Mutations in a minibinder against a phage homing endonuclease

The target was a homing endonuclease LAGLIDADG domain-containing protein from an uncultured Caudovirales phage.

Target sequence: MSKSTGKLHGEINYITDTQAAYIAGMIDADGTVTVGQGTTHLPQPMVLVVNTNYELIDWLKAVVGAGCAYRTKTSPTRPDQDQTKWNPVHRYQLTGLKAVSLLRLCMPYMIVKKQKAELVVQLPQRGRDFNIKCPDDLRVRAGEIRQAMLKLNHRGYIAPGYE

Starting binder sequence: SKLFSEEDAENKLNMIKHGGVDDLIDEFENLLEDVKDDPDHKLTDQDIEDLKYILEQAKRFRSESFRNRIYEIAKKFYEQ

Structure prediction before any mutation:
């Protein structure tokens, strides 16, 4: 039984290099690294992973020691969109400083989403004293990172002839 | 007028619904900050008093027993 009964702000489990490399591959292939709207004008880091295999998603939550794992539904993309015939997907979601912690460990092994991870790990974070207003320089820096993230999200493949 | 996209709101609500106690506390602290930043929110004074009380109890006892009440208040706020 651990002496700790919970995780502190930003804290996740110890993750071996092999686990971090495996998780990095999961994020690159089936994941999303993004930011959302912040709570004190700071963007919220997010890591999302989806897969039809619940054991993989449950494993991810157990290894990280944080975040949530749940079933969700996706709209079928096939003409036979009978609800009784589509498979649910399982989703892992990690937010905030814990997401930054995971990305910092995985980033050396990432390829596809590495640029987004490099931005997210630079996000300034405030302390847990909500009576103290977030310093303006931290909000400005966080806003710059959020805008850089949004630009990366809009970059993508442009098929020849559609430019 | 809206401070949160539908996707951002859904992600926050899913963390409250499905997260562990530490994730719940983190998102609940975020909820209080988001309410503070939105002077036009539709939460009642009772909702805000409940949020503050529940956060104190959750941090002190690390309890998830108030998850449903937190979720109700969060849903009211983020989906307004």
């Amino acid at each position: 039984m651990s002496k700790s009964t919970g995780k502190l702000h930003g804290e996740i489990n110890y993750i071996t290099d092999t686990q971090a490399a495996y998780i990095a591959g999961m994020i690159d292939a089936d994941g999303t690294v993004t930011v959302g709207q912040g709570t004190t004008h700071l963007p919220q880091p997010m890591v999302l992973v989806v897969n039809t295999n619940y054991e993989l998603i449950d494993w991810l939550k157990a290894v990280v020691g944080a975040g949530c794992a749940y079933r969700t539904k996706t709209s079928p993309t096939r003409p036979d969109q009978d609800q009784t015939k589509w498979n649910p997907v399982h989703r892992y979601q990690l937010t905030g400083l814990k997401a930054v912690s995971l990305l910092r460990l995985c980033m050396p092994y990432m390829i596809v989403k590495k640029q987004k991870a490099e931005l997210v790990v630079q996000l300034p974070q405030r302390g847990r004293d909500f009576n103290i207003k977030c310093p303006d320089d931290l909000r400005v820096r966080a806003g710059e990172i959020r805008q850089a993230m949004l630009k990366l999200n809009h970059r993508g493949y442009i098929a020849p002839g559609y430019e | 007028s809206k401070l949160f996209s539908e996707e951002d709101a859904e992600n926050k609500l899913n963390m409250i619904k499905h997260g562990g106690v530490d994730d719940l506390i983190d998102e609940f602290e975020n909820l209080l900050e988001d309410v503070k930043d939105d002077p036009d929110h539709k939460l009642t004074d009772q909702d805000i008093e409940d949020l503050k009380y529940i956060l104190e109890q959750a941090k002190r006892f690390r309890s998830e027993s108030f998850r449903n009440r937190i979720y109700e208040i969060a849903k009211k706020f983020y989906e307004q």

All structures and effects on binding described here were computed, not measured.

Round 1. Leucine in place of the binder's Arg62 gave a poorer predicted binder than the starting design, which served as the reference. This loop arginine had only grazed the target's Thr5 and Gly6, too little contact to explain the loss, and the variant could not be placed reliably on the target.

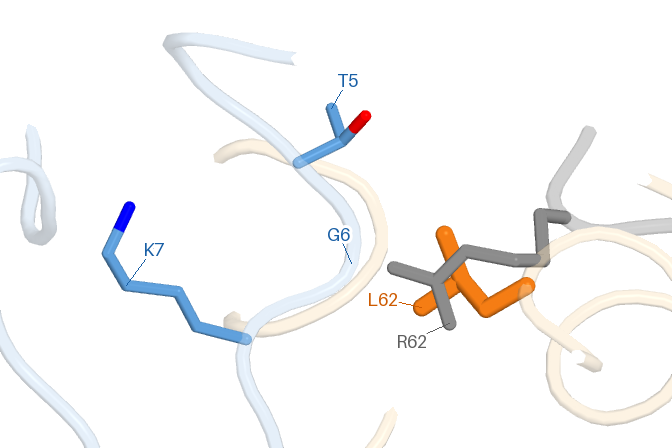
Leucine (orange) in place of binder Arg62 (gray), with target Thr5, Gly6 and Lys7 in blue. Here and below, any dashes link polar atoms that lie close in one sampled model; some don't hold up in repeat predictions, and the text doesn't count them.

Round 2. With valine in place of Glu27, in helix 2, the design was a far poorer predicted binder. The glutamate had hydrogen-bonded to the target's Gln44 and Thr95. Valine's short, nonpolar side chain can make neither bond, which may explain why no dependable binding position emerged.

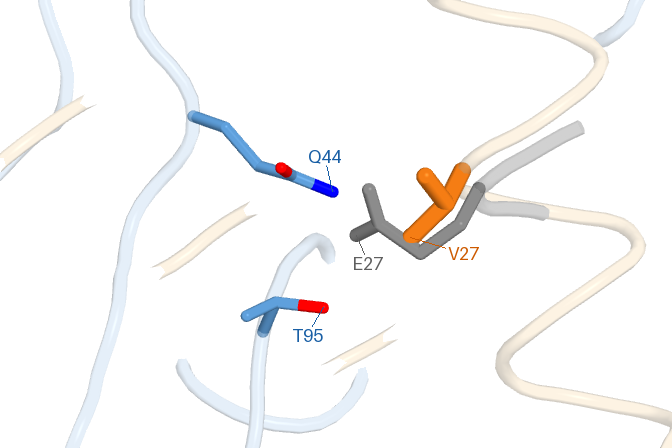
Valine in place of binder Glu27, with target Gln44 and Thr95.

Round 3. Isoleucine in place of Met15 and lysine in place of Asp23 together made a much poorer predicted binder. In helix 1, Met15 had rested against the target's Cys68, Gln93 and Thr95, while Asp23 in helix 2 had hydrogen-bonded to the backbone of target Gly67. The variant's placement was uncertain, and neither mutation could be blamed alone.

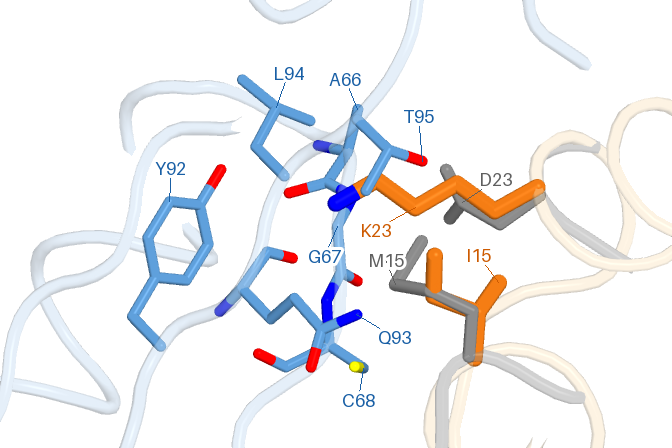
Isoleucine and lysine in place of binder Met15 and Asp23, overlaid on the earlier pose, with target Gly67, Cys68, Gln93 and Thr95.

Round 4. Aspartate in place of His18, in helix 1, yielded a poorer predicted binder. The histidine ring had lain against the target's Cys68 and Tyr70, whereas Asp18 made only a backbone hydrogen bond to target Lys61. A small carboxylate probably covered that patch less well than a ring.

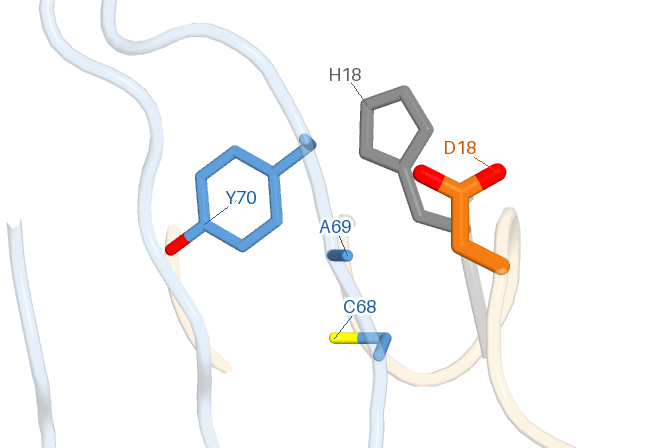
Aspartate in place of binder His18, with target Cys68, Ala69 and Tyr70.

Round 5. Tyrosine in place of Asp23 produced a far poorer predicted binder, with no trustworthy model of the complex. Both variants that lacked Asp23 had thus fared badly, suggesting that the target backbone at Gly67 suited a compact hydrogen-bond acceptor.

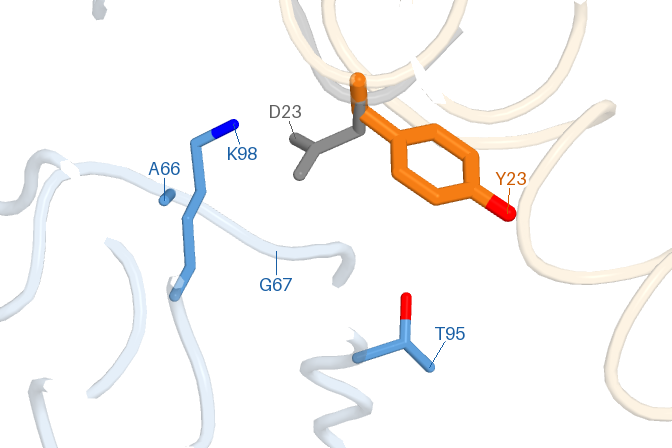
Tyrosine in place of binder Asp23, overlaid on the earlier pose, with target Ala66, Gly67, Thr95 and Lys98.

Round 6. Aspartate in place of Ser5 left predicted binding about the same, and the reference stood. Both loop residues merely brushed the target's Gln37. The binder's Leu3 and Asp8 lost their hydrogen bonds to that glutamine, so those bonds appeared dispensable.

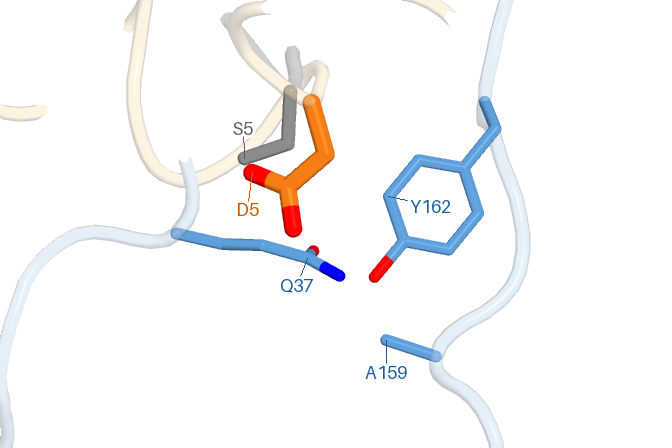
Aspartate in place of binder Ser5, with target Gln37, Ala159 and Tyr162.

Round 7. Lysine in place of Glu29 and aspartate in place of Glu33, both in helix 2, gave a comparable predicted binder and were not kept. Position 29 stayed against the target's Phe130, but its salt bridge to target Arg128 became a meeting of like charges. Position 33 retained its salt bridge to target Arg126 while losing its packing on Thr40 and Phe130. The binder also shifted, its Asp22 replacing Asp26 as the partner of target Lys98, which may have offset the losses.

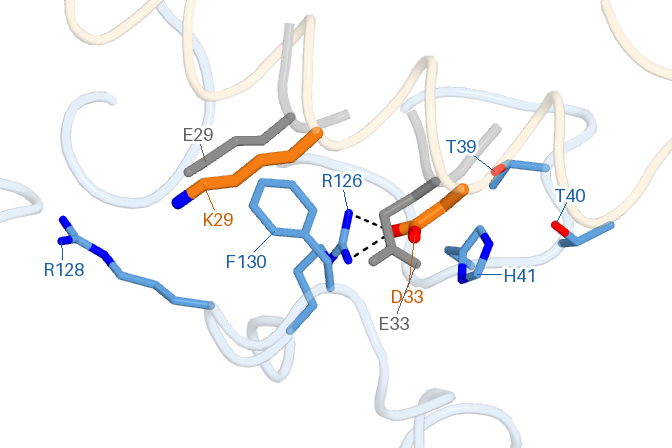
Lysine and aspartate in place of binder Glu29 and Glu33, with target Thr40, Arg126, Arg128 and Phe130.

Round 8. With methionine in place of Leu3 and glutamate in place of Asp37, predicted binding scarcely changed. Loop position 3 traded a backbone hydrogen bond with the target's Gln37 for packing against Thr39. In helix 2, the longer glutamate reached and hydrogen-bonded to target His41, which the aspartate had only skimmed. The new contacts brought no evident gain, and both mutations were dropped.

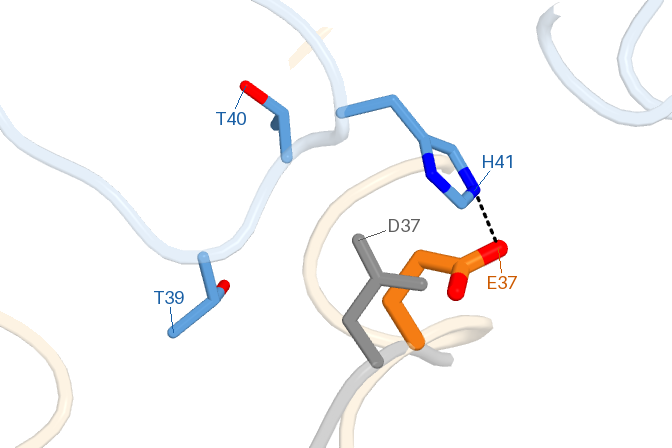
Glutamate in place of binder Asp37, with target Thr39, Thr40 and His41.

Round 9. Glutamine in place of Glu29 made neither a better nor a poorer predicted binder. The neutral amide still lay against the target's Arg128 and Phe130 without the salt bridge, implying that charge mattered little here. The starting design remained the reference.

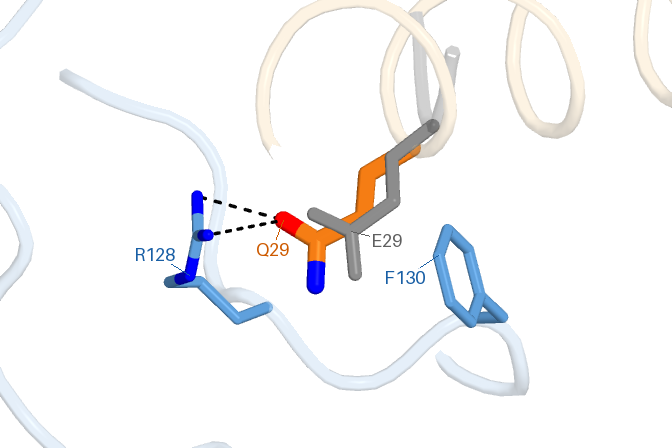
Glutamine in place of binder Glu29, with target Arg128 and Phe130.

Round 10. Tyrosine in place of Glu33 gave a better predicted binder, which became the reference. The salt bridge to the target's Arg126 gave way to packing against Arg126, Arg128 and Phe130, with hydrogen bonds to the target backbone at Gly127, Arg128 and Asp129. An aromatic ring bearing a hydroxyl probably fitted this loop more fully than either acidic side chain had. The binder's Lys36 also came to rest on target Phe130.

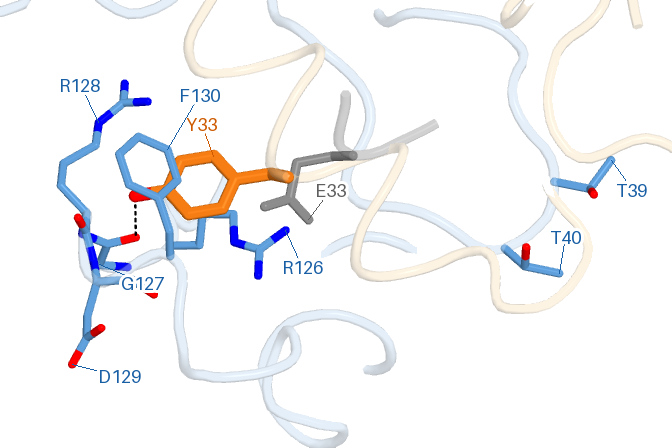
Tyrosine in place of binder Glu33, with the target segment from Arg126 to Phe130.

Round 11. Aspartate in place of Pro39 made the design a better predicted binder and was carried forward with Tyr33. The loop proline had no lasting contact, but the aspartate formed a salt bridge with the target's Lys133. Binder Lys36 moved from target Phe130 to Ile132, Lys133 and the backbone of Asn131. This extension of the interface apparently outweighed the loss of the bond from binder Tyr33 to the target's Arg128 backbone.

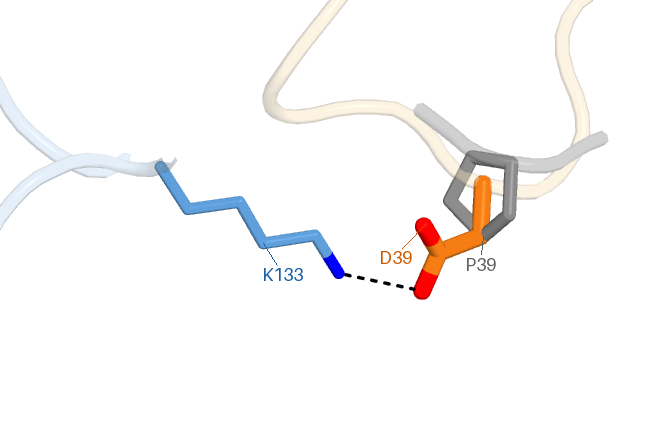
Aspartate in place of binder Pro39, with target Lys133.

Round 12. Tyrosine in place of Phe4, together with asparagine in place of Asp34, resulted in a better predicted binder and a new reference. Before and after, loop position 4 only grazed the target's Gly38, and position 34 in helix 2 had no steady partner. Binder Lys59 now lay near the like-charged target Arg128. The contacts did not explain the gain, and neither mutation could be credited alone.

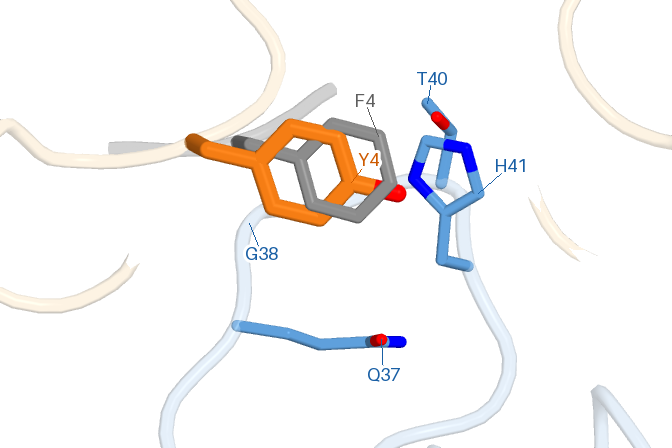
Tyrosine in place of binder Phe4, with target Gln37, Gly38, Thr40 and His41.

Round 13. Glutamate in place of Arg60 gave an equivalent predicted binder and was not retained. Neither residue at this helix 3 position engaged the target consistently, which probably made the charge reversal harmless.

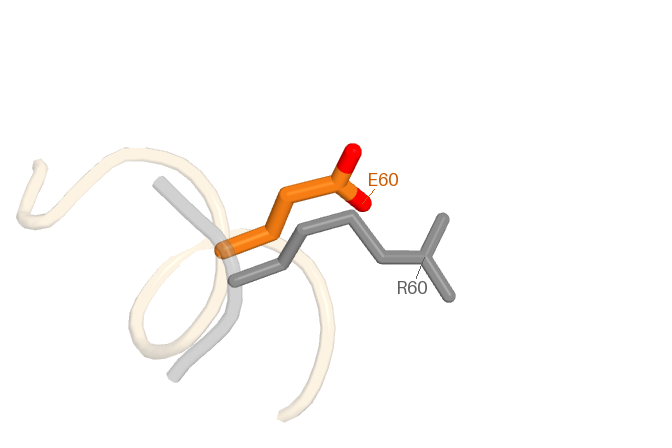
Glutamate in place of binder Arg60, with no target residue near enough to draw.

Round 14. With aspartate in place of Asn30, in helix 2, predicted binding stayed level and the reference was unchanged. Amide and acid alike made only glancing contact with the target's Gln44. A new backbone hydrogen bond from binder Lys2 to target Thr39 brought no apparent benefit.

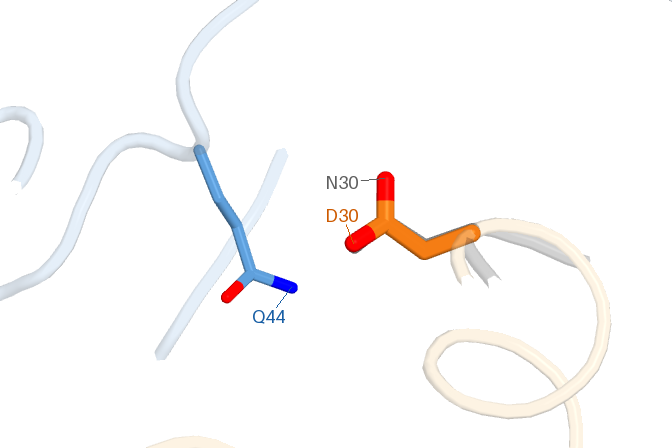
Aspartate in place of binder Asn30, with target Gln44.

Round 15. Glutamate in place of Lys59, in helix 3, produced a far poorer predicted binder. The lysine had sat near the target's Arg128, so reversing its charge might have been expected to turn repulsion into attraction. Yet the glutamate found no stable partner, and the contacts left the large loss unexplained.

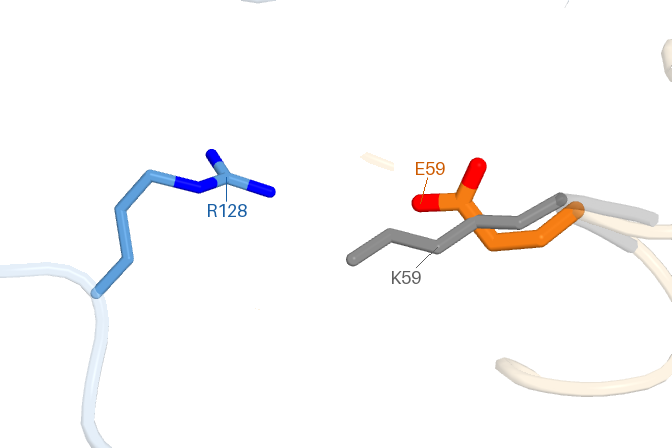
Glutamate in place of binder Lys59, with target Arg128.

Round 16. Glutamate in place of Lys59 combined with lysine in place of Glu79 also made a much poorer predicted binder. Glu59 again lacked a steady contact, as did both residues at position 79 in helix 4. Although binder Tyr33 regained a hydrogen bond to the target's Gly127 backbone, the loss persisted, pointing to the mutation shared with round 15.

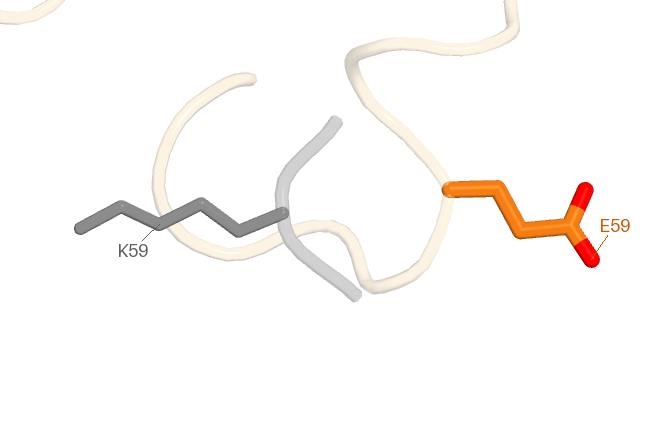
Glutamate in place of binder Lys59, with the old binder overlaid on the new pose and no target residue near enough to draw.

Round 17. Aspartate in place of Asn68 had little effect on predicted binding and was set aside. This helix 4 position held no persistent contact with the target in either form.

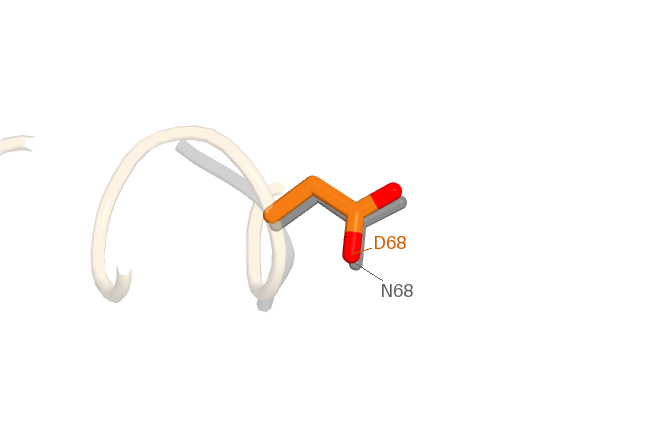
Aspartate in place of binder Asn68, with no target residue within drawing range.

Round 18. Glutamine in place of Leu3 and histidine in place of Asn30 gave a predicted binder on a par with the reference. Marginal contacts became definite ones, as Gln3 hydrogen-bonded to the target's Thr40 and His30 settled against target Gln44. Binder Tyr4 replaced Asp8 against target Gln37. As in round 8, added contact did not mean stronger predicted binding.

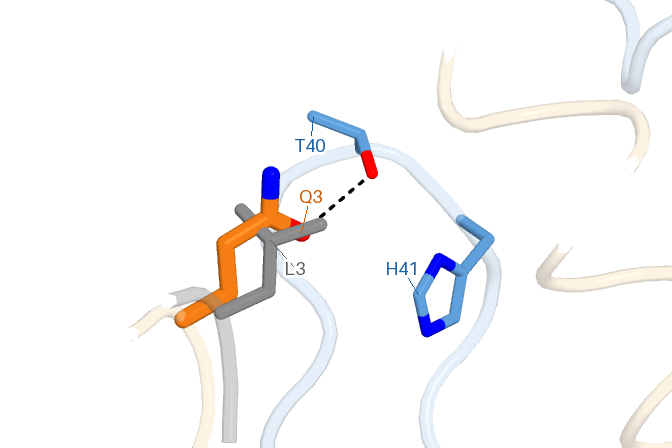
Glutamine in place of binder Leu3, with target Thr40 and His41.

The best design was the reference from round 12, a far better predicted binder than the start, with a confidently modelled interface. It carried tyrosine in place of both Phe4 and Glu33, asparagine in place of Asp34 and aspartate in place of Pro39.

Final binder sequence: SKLYSEEDAENKLNMIKHGGVDDLIDEFENLLYNVKDDDDHKLTDQDIEDLKYILEQAKRFRSESFRNRIYEIAKKFYEQ

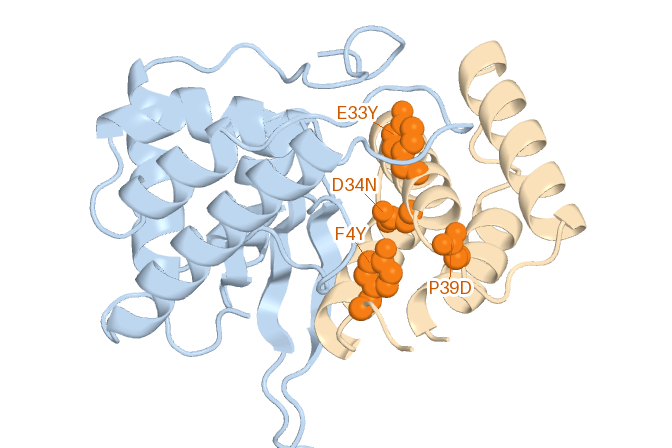
The final complex, with the target pale blue, the binder pale orange and the side chains that differ from the start as orange spheres.

Against the target's strands, the predictions favored a ring at binder position 18, where histidine covered target Cys68 and Tyr70. They also favored hydrogen-bond acceptors nearby: binder Asp23 for the target's Gly67 backbone, and binder Glu27 for its Gln44 and Thr95. The binder's Asn11, Asn14 and Met15 shared this surface, though none was tested alone.

Along the target loop from Arg126 to Lys133, the predictions favored an aromatic tyrosine at binder position 33 and an acidic aspartate at 39. Binder Tyr4 and Asn34 were favored as a pair, and lysine over glutamate at 59, for reasons the contacts did not reveal. The mutations tried at binder positions 3, 5, 29, 30, 37, 60 and 68 made little computed difference, although some came only in pairs. The changes to avoid, on these predictions, were aspartate at 18, a bulky residue at 23, valine at 27, glutamate at 59 and leucine at 62.